# Tuning a nanobody against a Theileria prefoldin subunit

The target is a prefoldin subunit from Theileria.

Target sequence: MTSVDAMKATMKRLEKERVTLLGQMEDVSQDSSEHRLVLKNLSKLPSDRKCYRIIGGVAVERTVEEVMPSLASHADMLDQLREKLKGHLDTLNTEINKLGESLQNTIKQQQSSN

Starting nanobody, numbered sequentially rather than by an antibody scheme: QVQLVESGGGLVQPGGSLRLSCVDSRSISSRYIMNWYRQAPGKERELVAALAFGTITIYADSVKGRFTISRDNAKNTVYLQMRDLKPEDTAVYYCNLGGFGLGPGEPWGQGTQVTVSS

Folding the sequences together gives this model.
Amino acid sequence: MTSVDAMKATMKRLEKERVTLLGQMEDVSQDSSEHRLVLKNLSKLPSDRKCYRIIGGVAVERTVEEVMPSLASHADMLDQLREKLKGHLDTLNTEINKLGESLQNTIKQQQSSN
Amino acid sequence: QVQLVESGGGLVQPGGSLRLSCVDSRSISSRYIMNWYRQAPGKERELVAALAFGTITIYADSVKGRFTISRDNAKNTVYLQMRDLKPEDTAVYYCNLGGFGLGPGEPWGQGTQVTVSS
């Protein structure tokens, strides 16, 4: 196996990893948007308005003021996750770019040693 | 069916430590999100910590810096290491498989009680 072949194999693995990460980020972003929309709609209601949660298959009566803090904390945690996934994507893009440069330079050296 | 079993709860003084365990006897993919939730009497069940996609740790502000989520893949076990426990941490703690989002999946286990009291 040449170093070029090893670099190409690594590049294929990294690019597949990037596709997976982008899909995860999309799913998390959609979930965050859905939570934020629910929070926005609940904020328009009286704090004592009745609503129902499904817990273990049983409807449990709650009020808007009882559910909003947990939903807000959950949305903040989704935003945390999205930010960390973005950081991983930035790192992965940097690795892909550096490997691409190394691959290009190695190919040039092999060509000039003819 | 996935079945999650929580353990490690107990009675502890403020400032103390506990480690909760969550075992999945059917093996859980590291491609999922594993969550810890807690519920105090009369309160909503709240997401406390998550281990996303095997490596990414996420924490609620109320526990950040005090709680650590981790996984032992050989034992199919997720841990919640709790330090500097406070009375407001008193709750039943549940682990839960959240799929690809942070939303809770089904089913819920019975949970493990953590009581912080002097």

All structures and binding effects here are computed, not measured.

## Trial 1

Problem: The nanobody's Ile58, in CDR2, rests on the target's Met77, Gln80, Leu81 and Lys84. Gly103, in CDR3, grazes target Asp31 and His74. Is I58Y plus G103Q predicted to be neutral for binding?

Solution: No, it is predicted to be detrimental, and the starting design remains the running best. The variant has no reliable pose. Both mutations add bulk, so crowding is plausible at either site.

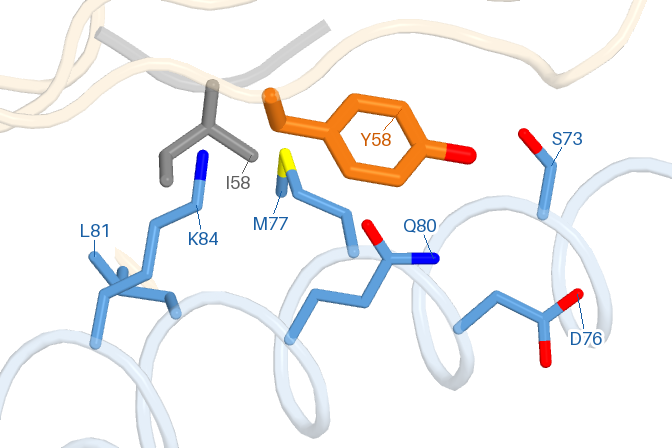
I58Y near Met77, Gln80, Leu81 and Lys84, with the old side chain gray, the new one orange and target residues blue. Dashes in these pictures mark polar contacts in a single prediction; the text counts only contacts that most of the models share.

## Trial 2

Problem: In CDR2, Ala52 touches the target's Leu81, and Tyr59 makes a backbone hydrogen bond with target Gln80. How do A52W and Y59N affect the computed favourability of binding?

Solution: It falls sharply, and the pair is discarded. The pose is uncertain, but tryptophan may be too large for the space alanine occupies.

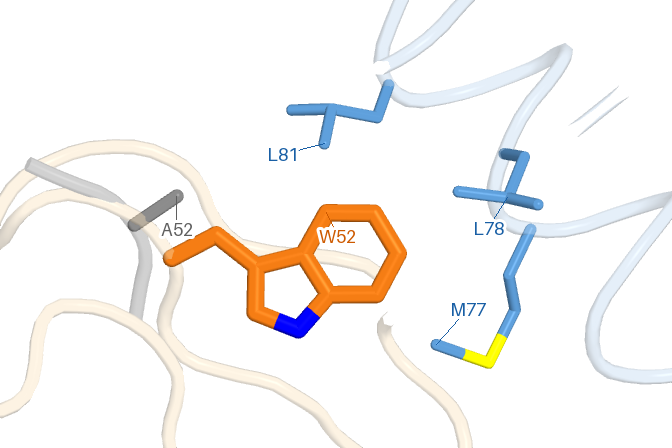
A52W beside the target's Met77, Leu78 and Leu81.

## Trial 3

Problem: Ile33, in CDR1, brushes the target's Leu81, while Leu102, in CDR3, nestles against target His74, Met77, Leu78 and Leu81. How is predicted binding affected by I33L and L102G?

Solution: Negatively, so neither is kept. No dependable pose emerges. Glycine may leave this largely hydrophobic patch uncovered, though I33L could also contribute.

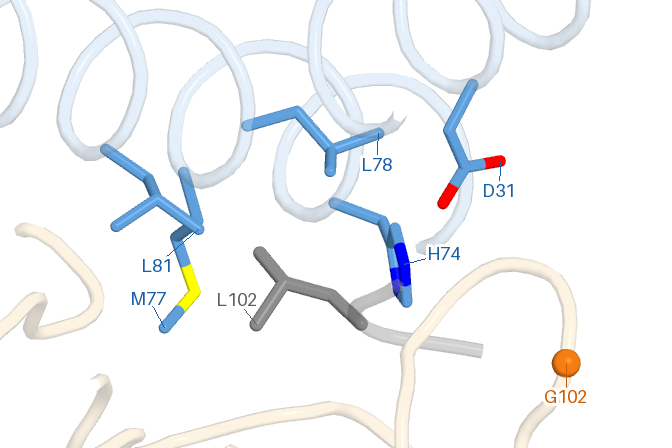
L102G overlaid on the earlier pose, near the target's His74, Met77, Leu78 and Leu81.

## Trial 4

Problem: A52F and Y59R alter the same CDR2 residues that meet the target's Leu81 and Gln80. Would this variant be expected to lose grip?

Solution: Yes, its predicted grip loosens greatly, and it is dropped. There is no trustworthy pose. A ring at position 52 may again be too bulky, but both aromatic variants also replace Tyr59.

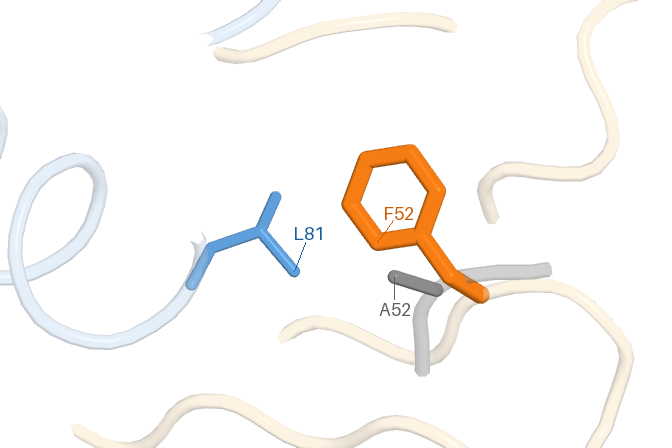
A52F overlaid on the earlier pose, beside the target's Leu81.

## Trial 5

Problem: Tyr59 has its backbone bond to the target's Gln80, and Gly103 lightly touches target Asp31 and His74. Do Y59Q and G103L leave predicted binding unchanged?

Solution: No, it drops steeply, and the running best stands. The model cannot place the variant with confidence. Glycine may allow a loop shape that leucine resists, or the tyrosine ring may help support CDR2.

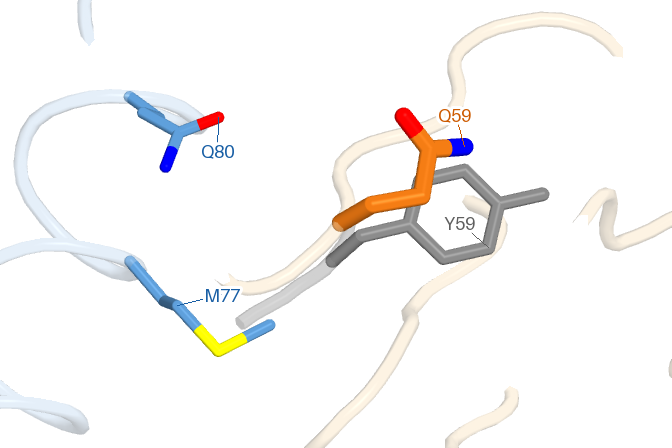
Y59Q near the target's Met77 and Gln80.

## Trial 6

Problem: Thr57, in CDR2, makes a backbone hydrogen bond with the target's Lys84, and Leu102 covers the patch around target Leu78. Is T57V plus L102F neutral in the model?

Solution: No, it is predicted to be strongly detrimental and is set aside. The pose is unresolved. Valine keeps threonine's shape but lacks its hydroxyl, while phenylalanine may fit poorly where leucine sits.

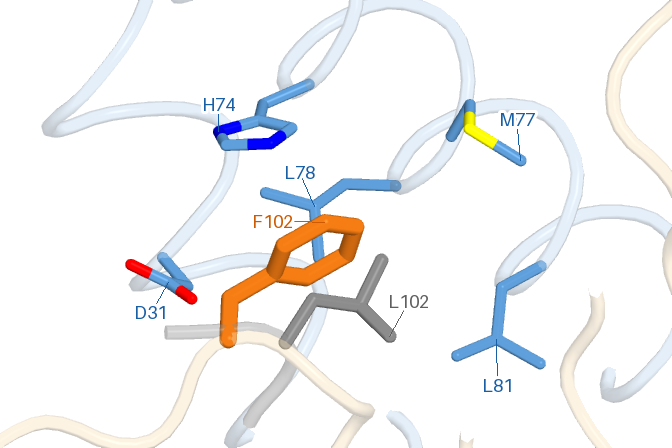
L102F among the target's Asp31, His74, Met77, Leu78 and Leu81.

## Trial 7

Problem: Y59W enlarges the residue bonded to the target's Gln80, and L102F enlarges the one against target His74, Met77, Leu78 and Leu81. What happens to the computed favourability of binding?

Solution: It goes far down, and neither mutation stays. Again the pose is unreliable. Two large losses with L102F cast suspicion on that ring, though it is never tested alone.

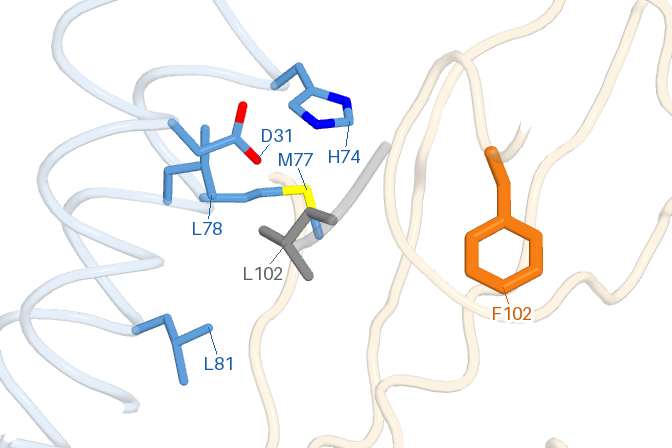
L102F overlaid on the earlier pose, near the target's His74, Met77, Leu78 and Leu81.

## Trial 8

Problem: Arg31, in the nanobody's CDR1, has no lasting contact with the target. How is predicted binding affected by R31I?

Solution: Positively, and this becomes the running best. Ile31 makes no stable contact either, but the pose shifts. The nanobody's Tyr32, Ile33 and Phe53 gain packing against target Thr20, Gln24 and Leu21, respectively. Ala52 and Ile56 ease off target Leu81, and Tyr59 loses its bond to target Gln80. The benefit seems indirect, perhaps through a change in how CDR1 sits.

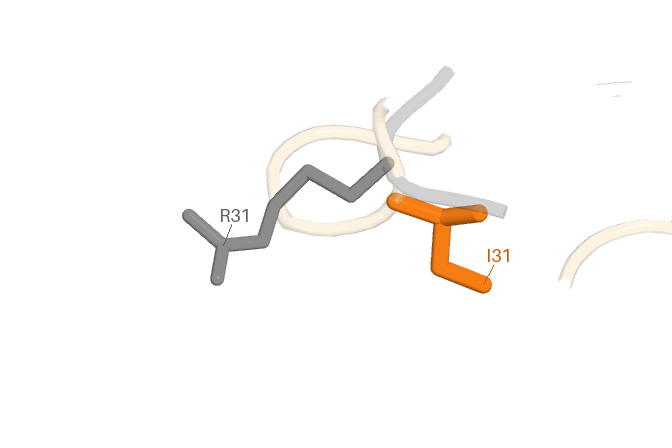
R31I, with no target residue close enough to draw.

## Trial 9

Problem: Tyr32 now leans on the target's Thr20, and Ile58 lies against target Met77, Gln80, Leu81 and Lys84. Would a variant with Y32A and I58V be expected to lose grip?

Solution: No, its predicted grip tightens, and both mutations join the running best. Ala32 leaves the target, while Val58 keeps all of isoleucine's partners except Lys84.

Elsewhere, the nanobody's Phe100 trades target Val28 and Leu81 for Asp27. Its Leu102 gains target Met77 as Ala60 loses it, and its Asp61 approaches the like-charged target Asp76. These mixed changes do not clearly explain the gain, though smaller side chains may let the surfaces settle together.

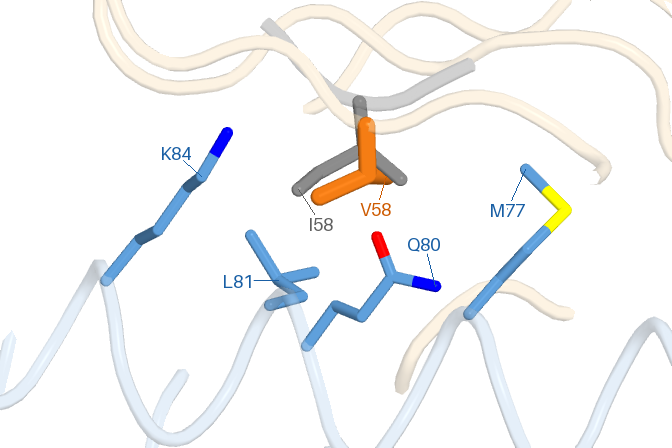
I58V against the target's Met77, Gln80, Leu81 and Lys84.

## Trial 10

Problem: Tyr59 by now only skims the target's Met77 and Gln80. Does Y59P leave predicted binding unchanged?

Solution: Yes, essentially, so tyrosine stays. Pro59 grazes only Met77. The nanobody's Ala60 regains that methionine, and its Phe100 moves from target Asp27 to Leu78 and Leu81. The Asp61 repulsion disappears, but so does a hydrogen bond from nanobody Lys64 to target Gln80. These changes may cancel, and the ring appears dispensable in this pose.

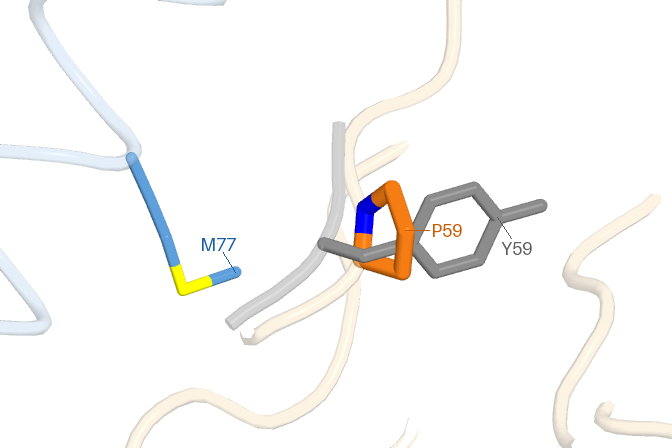
Y59P beside the target's Met77.

## Trial 11

Problem: In CDR3, Gly98 has no steady partner. Leu102 contacts the target's Met77, Leu78 and Leu81 and makes a backbone hydrogen bond with target Asp31. Is G98R plus L102S predicted to be neutral?

Solution: No, it is predicted to be beneficial, and the running best takes both. Arg98 forms salt bridges with target Asp27 and Asp31 and packs against Val28 and Asp31. Ser102 has no stable contact. The nanobody's Ala60 returns to target Met77, while both the Asp61 repulsion and the Lys64 hydrogen bond vanish.

Arginine suits this site chemically, since its long, positive side chain can reach two acids on neighbouring helical turns. That may outweigh the lost leucine packing, although neither mutation is tested separately.

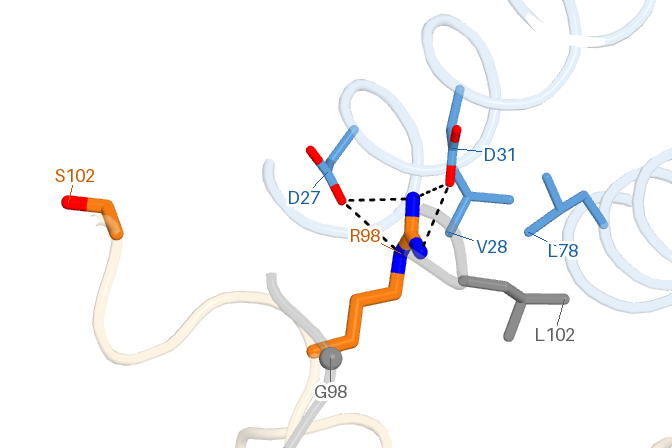
L102S and G98R near the target's Asp27, Val28, Asp31 and Leu78, with the old binder overlaid on the new pose.

## Trial 12

Problem: Met34, in CDR1, makes no regular target contact. Phe53, in CDR2, sits on the target's Leu21, Gln24 and Leu85. How do M34N and F53T affect the computed favourability of binding?

Solution: It is about the same, and neither is adopted. Asn34 also stays clear of the target. Thr53 keeps Leu21 and Gln24, adds a backbone hydrogen bond with Gln24 and loses Leu85. The nanobody's Ile56 picks up that leucine and Val58 reaches target Lys84, which may compensate.

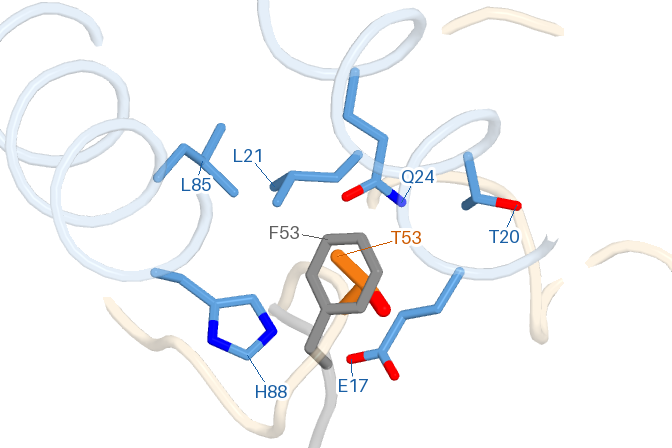
F53T near the target's Leu21, Gln24 and Leu85.

## Trial 13

Problem: F53T alone removes the ring lying on the target's Leu21, Gln24 and Leu85. How is predicted binding affected?

Solution: It isn't, really, so Phe53 remains. Threonine again touches Leu21 and Gln24 and makes the backbone bond, while the nanobody's Ile56 covers Leu85. This suggests that M34N is roughly neutral too.

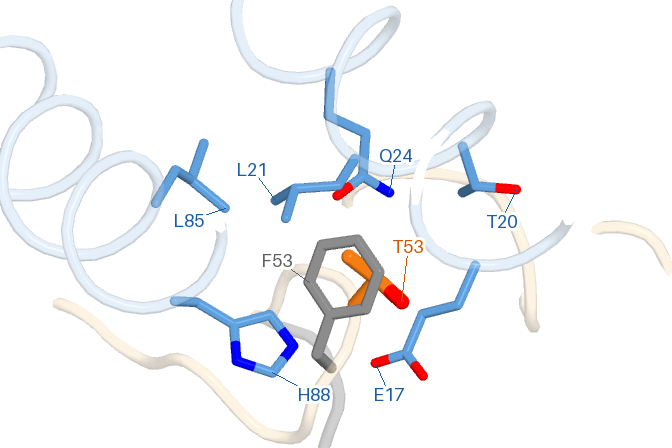
F53T beside the target's Thr20, Leu21, Gln24 and Leu85.

## Trial 14

Problem: Ala52 has only glancing contact with the target's Leu81 and Leu85. Would the A52S variant be expected to lose grip?

Solution: No, its predicted grip is about the same, and alanine is retained. Ser52 hydrogen-bonds to target Gln24, while the nanobody's Val58 and Arg98 add packing on target Lys84 and Asp27. The hydroxyl fits, but its bond may only repay the cost of shedding water.

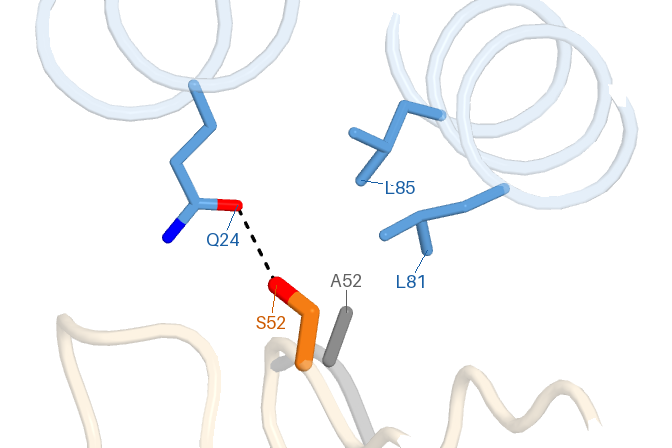
A52S near the target's Gln24, Leu81 and Leu85.

## Trial 15

Problem: F53Y adds a hydroxyl to the ring against the target's Leu21, Gln24 and Leu85. Does it leave predicted binding unchanged?

Solution: Yes, near enough, and it is not carried forward. Tyr53 keeps those partners, reaches target Glu17 and His88, and hydrogen-bonds to Gln24. The extra contacts may be too exposed to add much.

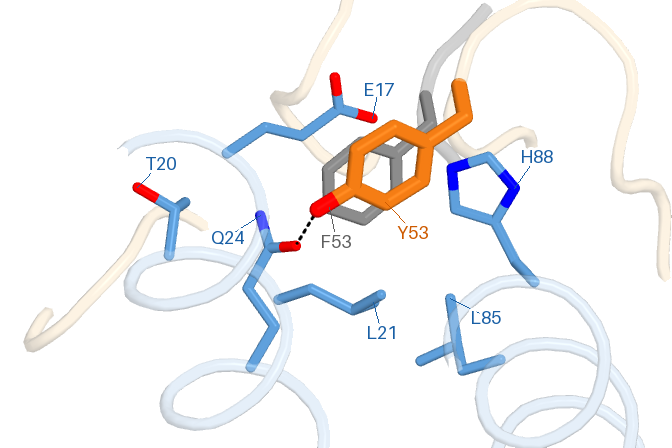
F53Y among the target's Glu17, Leu21, Gln24, Leu85 and His88.

## Trial 16

Problem: Thr57 holds its backbone bond to the target's Lys84, and Gly105, in CDR3, brushes the target's Gly56 and Gly57 in a loop. Is T57I plus G105R neutral in the model?

Solution: No, it is predicted to be detrimental, and both are dropped. Ile57 preserves the bond and Arg105 finds no steady partner, so the contacts offer little explanation. Both variants that make position 57 hydrophobic fare worse, but each carries a second mutation.

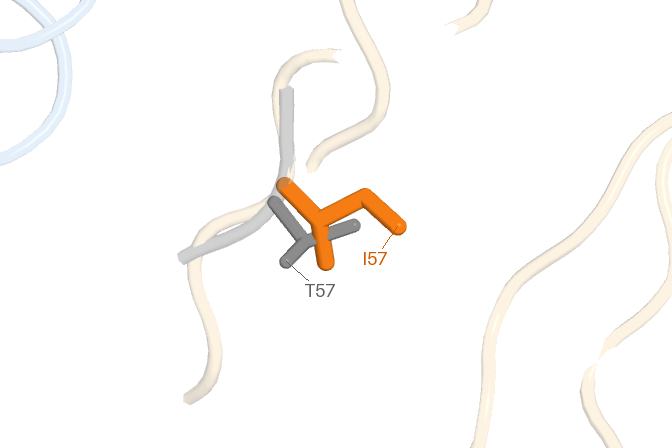
T57I, with no target residue near enough to show.

## Trial 17

Problem: G105H replaces the glycine that skims the target's Gly56 and Gly57. What happens to the computed favourability of binding?

Solution: It is largely unaffected, and glycine stays. His105 makes no lasting contact. Losing this glycine is evidently tolerable, which suggests that the previous setback comes from T57I or from arginine specifically.

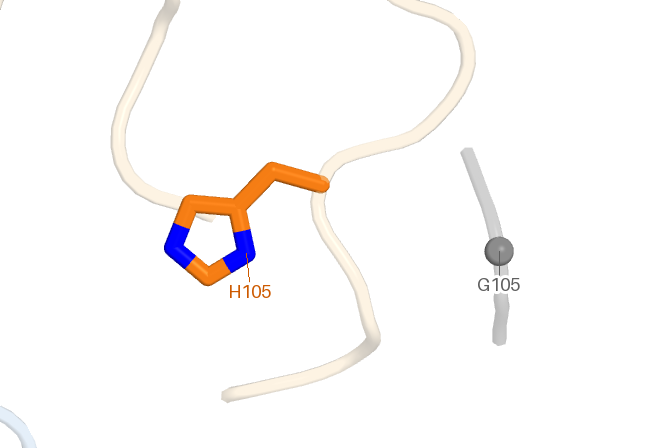
G105H, with the old binder overlaid on the new pose and no target residue close enough to draw.

## Trial 18

Problem: F53I puts a branched aliphatic side chain where the ring meets the target's Leu21, Gln24 and Leu85. How is predicted binding affected?

Solution: Hardly at all, so the running best stands. Ile53 touches target Glu17, Thr20, Leu21 and Gln24, with a backbone hydrogen bond to Gln24. The nanobody's Ile56 again takes over Leu85, which may explain why the ring is replaceable.

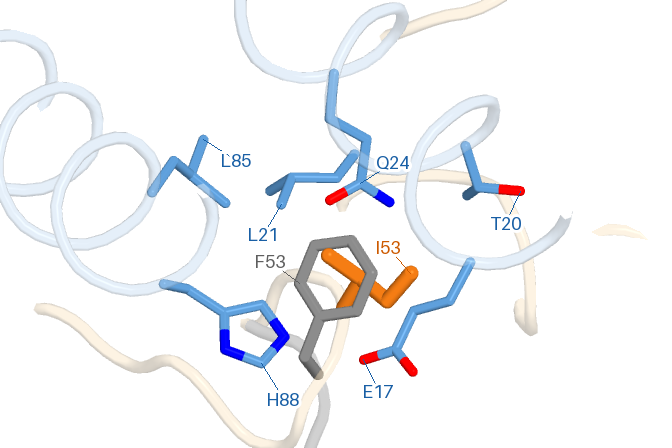
F53I near the target's Glu17, Thr20, Leu21 and Gln24.

## What this target wants from a binder

The overall best comes from trial 11 and carries R31I, Y32A, I58V, G98R and L102S. It is predicted to bind far better than the starting design, with a confidently modelled interface.

Final sequence: QVQLVESGGGLVQPGGSLRLSCVDSRSISSIAIMNWYRQAPGKERELVAALAFGTITVYADSVKGRFTISRDNAKNTVYLQMRDLKPEDTAVYYCNLRGFGSGPGEPWGQGTQVTVSS

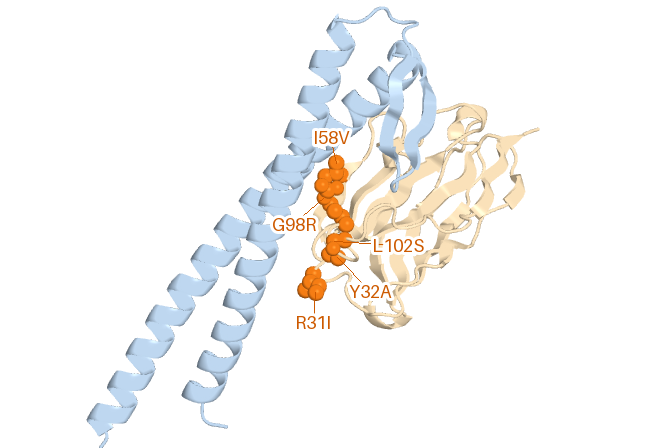
The final complex, with the target pale blue, the nanobody pale orange and side chains that differ from the start as orange spheres.

The predictions favor compact, nonpolar cover for the target helix bearing His74, Met77 and Leu81. The nanobody's Val58 supplies it, alongside Ile33, Leu47 and Ala60, with Tyr37 against His74. Farther along, its Ile56 meets target Lys84 and His88, and Thr57 bonds to Lys84 through the backbone.

They also favor complementary charges: nanobody Arg98 against target Asp27 and Asp31, and framework Glu44 against target Arg53 and Arg62. Glu44 is never varied, so its importance is inferred from contacts alone. Beside it, nanobody Lys43 makes a backbone bond with Arg62.

Nanobody position 53, facing target Leu21 and Gln24, accepts phenylalanine, tyrosine, threonine or isoleucine about equally. Position 52 accepts alanine or serine. Away from direct contact, isoleucine is preferred to arginine at 31.

The predictions discourage aromatic bulk at 52, 58 and 102, larger residues at 103 and hydrophobic replacements at 57. All of these warnings rest on paired mutations, mostly made before the pose shifts, so treat them as cautions rather than rules.